# Minibinder variants against the TRIP12 HECT domain

The target is the HECT domain of the rat E3 ubiquitin-protein ligase TRIP12.

Target sequence: PDHGYTHDSRAVKFLFEILSSFDNEQQRLFLQFVTGSPRLPVGGFRSLNPPLTIVRKTFESTENPDDFLPSVMTCVNYLKLPDYSSIEIMRDKLLIAAREGQQSFHLS

Starting binder sequence: SKRERRMDELMAKAEAILANAENVTVEEVKELLRLMEELEPLIEKEMAEEAEPEKKISFTARQLRFIIYKNKTKRLVRRLKAEAQ

Co-folded model of the target and the binder:
């Protein structure tokens, strides 16, 4: 059984549509969430290193992926992304997670 | 390499146009389309050279930026077509 994403996965397509629609603030929040860095290099995504890796977040059979936030492994730039049922849900959950991550980052 | 320098040059041109996306002209959108068309095979070759034989789910900064810029260009084309109605 395949538990990962491919280039053709709906979640990957949703993600890139969302990222391309982000304004500068949303882009900053997302990059801070993934990298764990309080600051972005000039040009936003230009200095992303290591590469962004998208990992499917898996759930028990009784759990609905739509109810869960994405999570990250910042040292490796992994985004653990639920296979959300719609782009609208993914957009909302990404921004919630990024904003909450920003709060925790500032408090630490 | 020459290919990496060419890709970076083309990306910089696209970024300059996209920095003022709200005020882009039809000619600038035509240029974005041309830039994306030239970039795509170069990016695809880079991805193929860096990929494992299996599916790729990691994206370098350049690859991520290209995908985002291509999607933004498509939206600008749709906007200009709608404005021409």
């Amino acid at each position: 059984p395949d538990h990962g994403y491919t280039h053709d996965s709906r979640a990957v397509k949703f993600l890139f549509e969302i990222l391309s629609s982000f304004d500068n603030e949303q882009q900053r929040l997302f990059l801070q969430f993934v990298t764990g860095s309080p600051r972005l290099p000039v040009g936003g995504f230009r200095s992303l290193n290591p590469p962004l890796t998208i990992v499917r977040k898996t759930f028990e059979s009784t759990e609905n992926p739509d109810d869960f936030l994405p999570s990250v492994m910042t040292c490796v730039n992994y985004l653990k992304l639920p296979d959300y049922s719609s782009i609208e849900i993914m957009r909302d959950k990404l921004l919630i997670a990024a904003r909450e991550g920003q709060q925790s980052f500032h408090l630490s | 390499s020459k290919r990496e320098r060419r890709m970076d040059e083309l990306m910089a041109k696209a970024e300059a146009i996209l920095a003022n996306a709200e005020n882009v002209t039809v000619e600038e959108v035509k240029e974005l389309l041309r830039l994306m068309e030239e970039l795509e095979p170069l990016i695809e070759k880079e991805m193929a050279e860096e990929a494992e034989p299996e599916k790729k789910i990691s994206f370098t900064a350049r690859q991520l930026r290209f995908i985002i810029y291509k999607n933004k260009t498509k939206r600008l084309v749709r906007r200009l077509k709608a404005e021409a109605q």

All structures and binding effects here are model predictions, and none is an experimental measurement.

## Trial 1: E15K

Does E15K raise, lower or preserve predicted binding? It lowers it.

In the starting binder, E15 in helix 1 forms a salt bridge with target R46. Lysine reverses the charge, which probably turns that attraction into repulsion. The variant cannot be placed reliably on the target, so its new contacts are unknown. The starting sequence remains the working design.

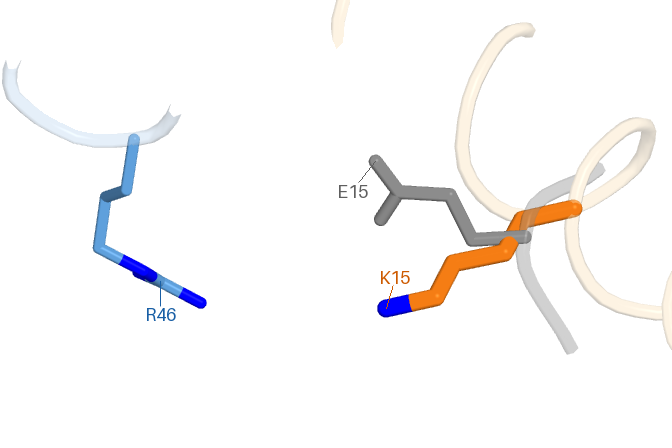
Binder mutation E15K near target R46, with the old side chain in gray, the new one in orange and the target in blue. These views use one predicted model apiece and draw its polar contacts as dashes; the discussion ignores those that don't recur across predictions.

## Trial 2: M47Q

Is M47Q an improvement or a regression in modelled binding? Neither; it performs on par with the working design.

Binder M47, in helix 2, rests against target H7. Glutamine keeps that contact and adds a hydrogen bond to the histidine. Elsewhere, binder L64, I68 and R75 lose their packing against target L19, L52 or S21, which may offset the new bond. M47 stays.

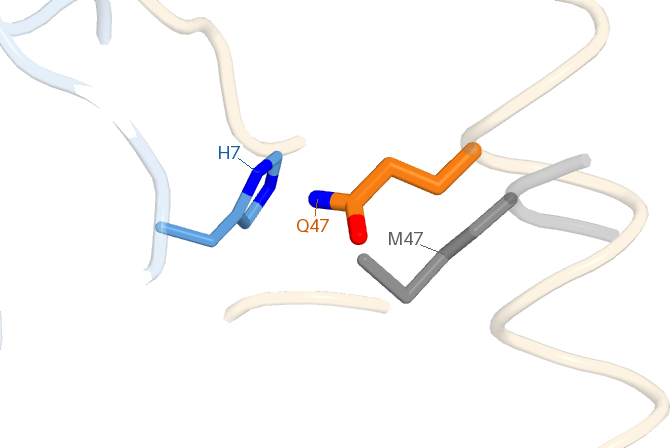
Binder mutation M47Q beside target H7.

## Trial 3: K55S

Does K55S weaken or strengthen binding? Neither; the prediction holds steady.

Binder loop residue K55 makes a salt bridge with target D2. The short, neutral serine gives this up and only grazes target H3, G4 and Y5, while binder L64 and I68 lose some packing. The salt bridge appears to contribute little, as is common for charge pairs exposed to water. The mutation is not kept.

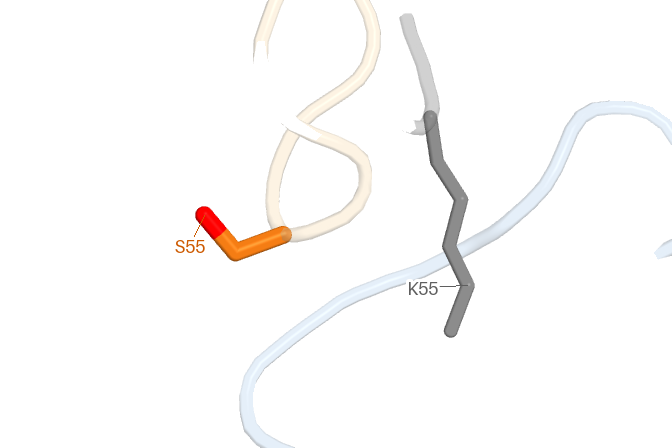
Binder mutation K55S, with the old binder laid onto the new pose and no target residue close enough to draw.

## Trial 4: K56V

Good or bad for predicted binding: K56V? Neither good nor bad.

K56, in the same binder loop, lies against target H7 and hydrogen-bonds to it through the backbone. Valine loses this interaction and has only marginal contact with target Y5. That suggests the lysine's link to H7 is dispensable. The working design is unchanged.

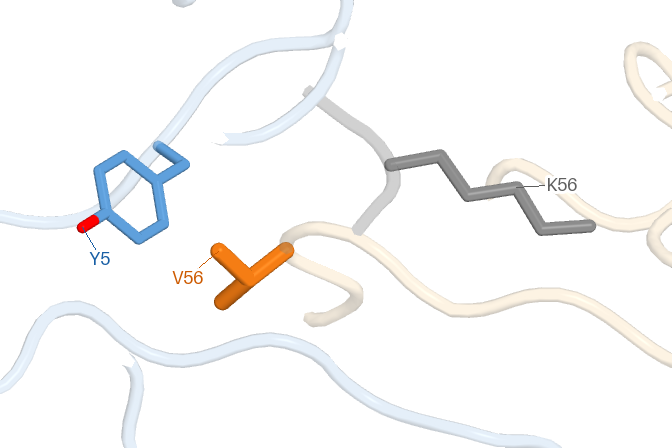
Binder mutation K56V near target Y5, with the old binder laid onto the new pose.

## Trial 5: I57Y

Is I57Y expected to raise, lower or preserve binding? To lower it.

Binder loop residue I57 nestles against target Y5 and T6, and its backbone hydrogen-bonds to that of target I54. The tyrosine variant yields no trustworthy bound arrangement. One possible reason is that a large, rigid ring cannot fit where the backbones come so close. The mutation is dropped.

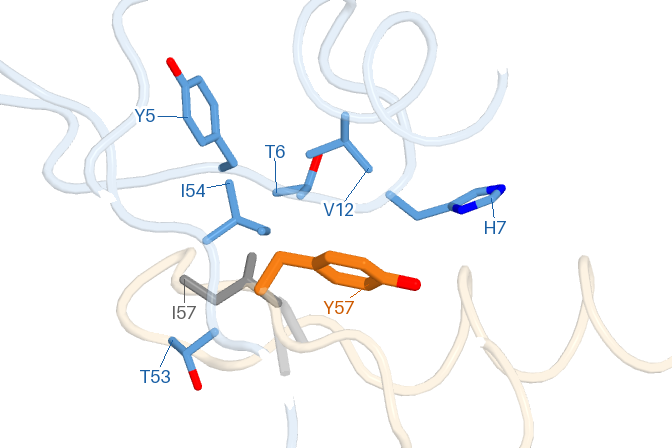
Binder mutation I57Y among target Y5, T6, H7, V12, T53 and I54.

## Trial 6: I57L and I67F

Are I57L and I67F together an improvement or a regression in predicted binding? A large improvement.

In the binder loop, L57 keeps the contacts with target Y5 and T6 and the backbone bond to I54, and also reaches target H7 and V12. In binder helix 3, F67 sits against target F16 as the isoleucine does, and binder N71 now meets F16 too.

Leucine branches farther from the backbone and may fit its site better, while phenylalanine offers ring-to-ring packing. Neither mutation is tested alone, so the credit cannot be divided. Both enter the working design.

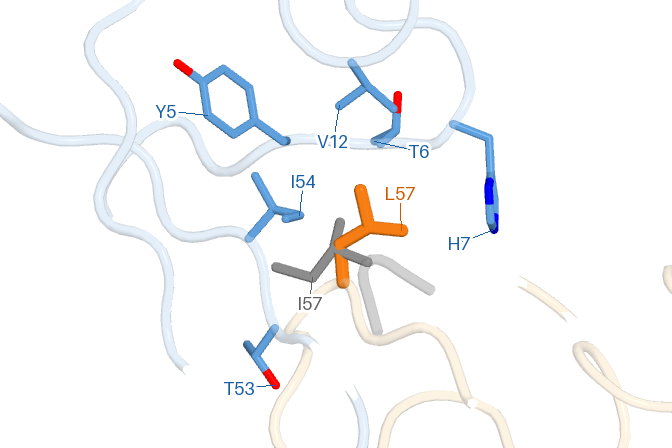
Binder mutation I57L among target Y5, T6, H7, V12, T53 and I54.

## Trial 7: L64V

Does L64V weaken or strengthen modelled binding? It strengthens it.

Binder L64, in helix 3, contacts a hydrophobic cluster of target F16, F45 and L52. The smaller valine keeps the same partners. Meanwhile, binder F59 gains contact with target V12, and binder N71 parts from target F16. A shorter side chain may let the neighboring loop settle closer, though the contacts alone do not establish this. V64 is carried forward.

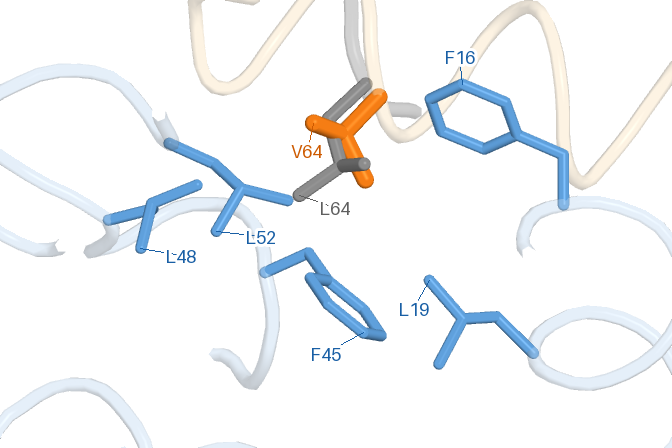
Binder mutation L64V facing target F16, L19, F45, L48 and L52.

## Trial 8: E15Y and F59M

Good or bad for binding: E15Y with F59M? Probably bad, according to the prediction.

In binder helix 1, Y15 replaces the salt bridge to target R46 with a glancing contact. In the binder loop, M59 retains the phenylalanine's contact with target F16 and backbone bond to L52, but loses target V12 and I54. New hydrogen bonds, from binder E44 to target H7 and from binder K55 to the backbone of target D2, do not seem to compensate. This trial alone cannot separate the mutations, and neither is kept.

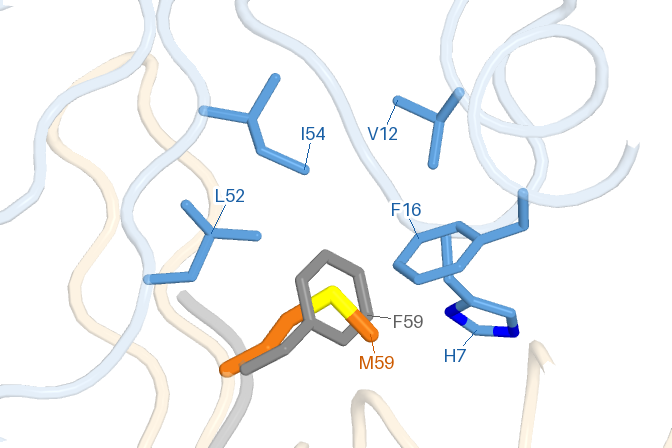
Binder mutation F59M in the double variant, with target H7, V12, F16, L52 and I54.

## Trial 9: F59M

Does F59M alone raise, lower or preserve computed binding? It preserves it.

The loop methionine again holds target F16 and the backbone bond to L52 while losing V12 and I54. Binder V64 and I68 pick up target L48 and F16, respectively, perhaps making up the difference. This tolerance points to E15Y, with its lost salt bridge, as the likelier liability in the previous trial. F59 stays.

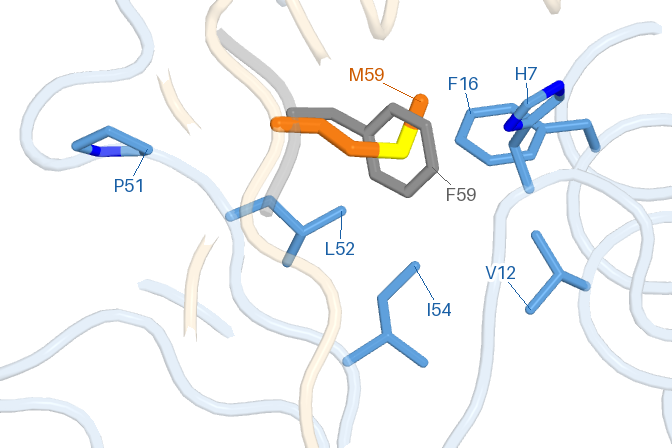
Binder mutation F59M alone, with target H7, V12, F16, P51, L52 and I54.

## Trial 10: N71H

For predicted binding, is N71H an improvement or a regression? Neither; it is level with the working design.

Binder N71, in helix 3, now lies against target E17. Histidine keeps that contact and extends to target F16. Touching more of the target brings no evident benefit here, and the mutation is left out.

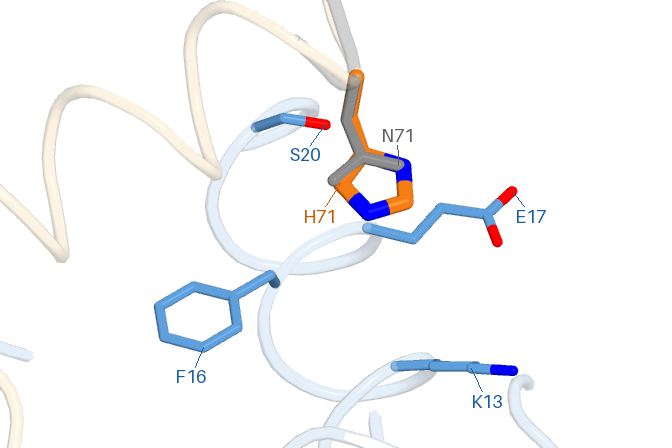
Binder mutation N71H near target K13, F16, E17 and S20.

## Trial 11: N71E

Does N71E weaken or strengthen binding? Neither; modelled binding is steady.

Like histidine, glutamate at this helix 3 position adds target F16 to the existing contact with target E17. It also brings a negative charge close to that acidic residue. The added packing may balance the repulsion, or water may screen the charges. The working design keeps N71.

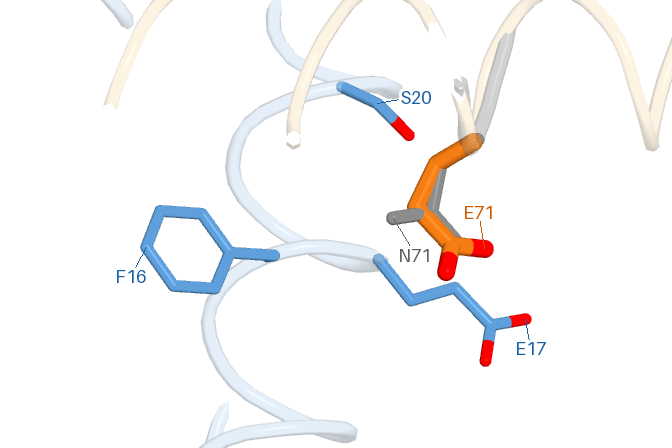
Binder mutation N71E near target F16, E17 and S20.

## Trial 12: K56P

Good or bad for predicted binding: K56P? Good.

In the working design, loop residue K56 now leans on target T53, V55 and Y78. Proline keeps T53 and Y78 but loses V55, so the contacts do not explain the gain. Its ring restricts the backbone and may hold the loop in its bound shape. That would fit the neutral result for the less restrictive valine, although K56V is tested in a different background. P56 joins the working design.

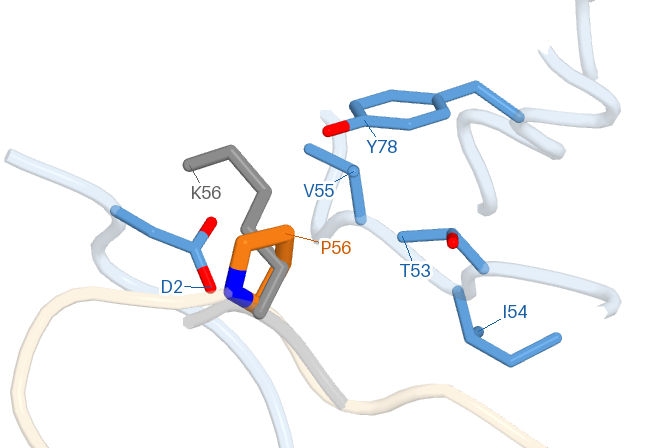
Binder mutation K56P with target D2, T53, I54, V55 and Y78.

## Trial 13: S58T

Does S58T raise, lower or preserve modelled binding? It preserves it.

Binder loop residue S58 hydrogen-bonds to target T53. Threonine also carries a hydroxyl, keeps the bond and adds contact with target P51. Its extra methyl group seems to fit without offering an advantage, so S58 remains.

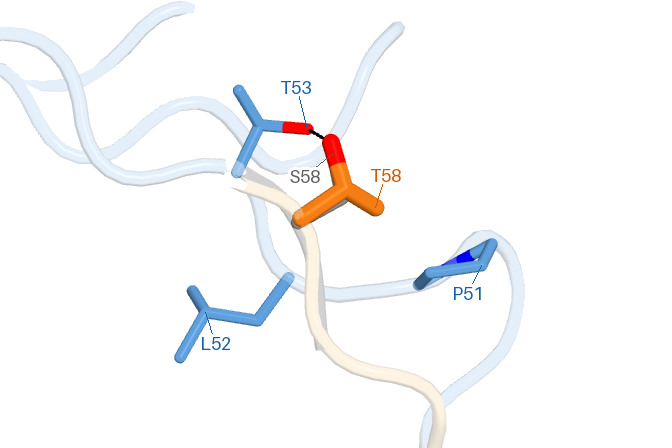
Binder mutation S58T beside target P51, L52 and T53.

## Trial 14: I68W

Is I68W an improvement or a regression in computed binding? A large regression.

Binder I68, in helix 3, fits against target L19, S20 and F45. Tryptophan keeps these partners and reaches target Q27, but the interface shifts. Binder S58 trades its hydrogen bond to target T53 for simple packing, and binder N71 and K72 lose target E17 and S20, respectively, although binder A61 gains target L48. The bulky ring probably wedges the helix out of position. I68 is retained.

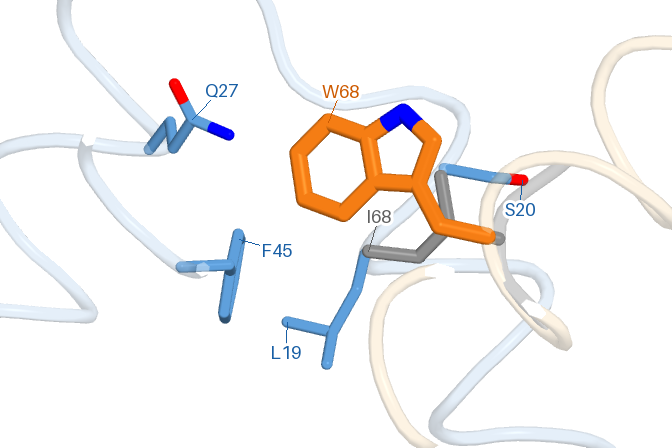
Binder mutation I68W against target L19, S20, Q27 and F45.

## Trial 15: F67Y and N71A

Do F67Y and N71A together weaken or strengthen binding? Neither; the prediction is about the same.

Both lie in binder helix 3. Y67 maintains the aromatic contact with target F16, while A71 gives up packing against target E17 and merely skims the surface. Binder R75 and R78 form salt bridges with E17, and R75 moves a hydrogen bond from the backbone of target S20 to that of E17. These changes may cancel out. Neither mutation is adopted.

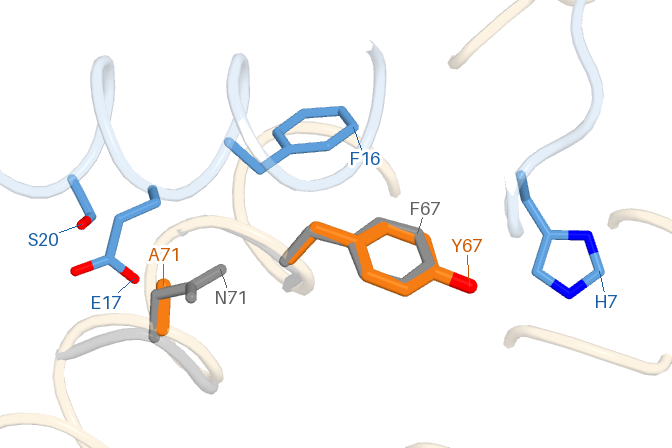
Binder mutations F67Y and N71A with target H7, F16, E17 and S20.

## The final design

The best design overall carries K56P, I57L, L64V and I67F. It is predicted to bind far better than the starting sequence, and its interface is modelled with confidence.

Final binder sequence: SKRERRMDELMAKAEAILANAENVTVEEVKELLRLMEELEPLIEKEMAEEAEPEKPLSFTARQVRFFIYKNKTKRLVRRLKAEAQ

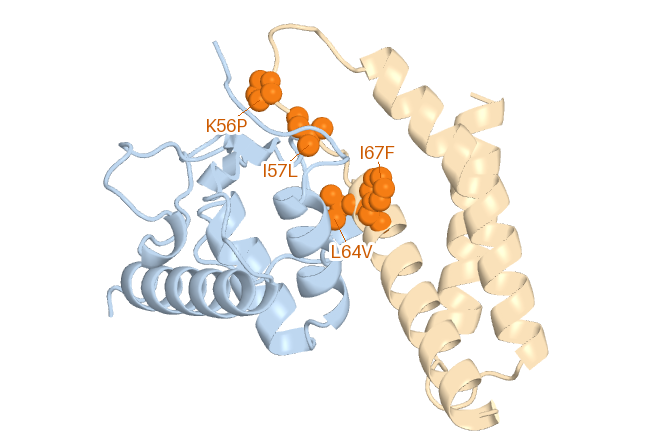
The final complex, with the target pale blue, the binder pale orange and the side chains changed by K56P, I57L, L64V and I67F as orange spheres.

## What this target wants from a binder

The predictions favor a binder loop whose backbone pairs with target I54 and L52 through positions 57 and 59. They prefer proline at 56, and accept serine or threonine at 58 and phenylalanine or methionine at 59. Leucine at 57 is favored together with phenylalanine at 67, which faces target F16.

In binder helix 3, they favor compact hydrophobic side chains against the patch around target F45: valine at 64 and isoleucine at 68. In helix 1, they favor an acidic residue at 15, opposite target R46. Binder positions 47, 55 and 71 tolerate the substitutions tried.

The predictions argue against tyrosine at 57, tryptophan at 68 and a positive charge at 15, and probably against removing the negative charge there.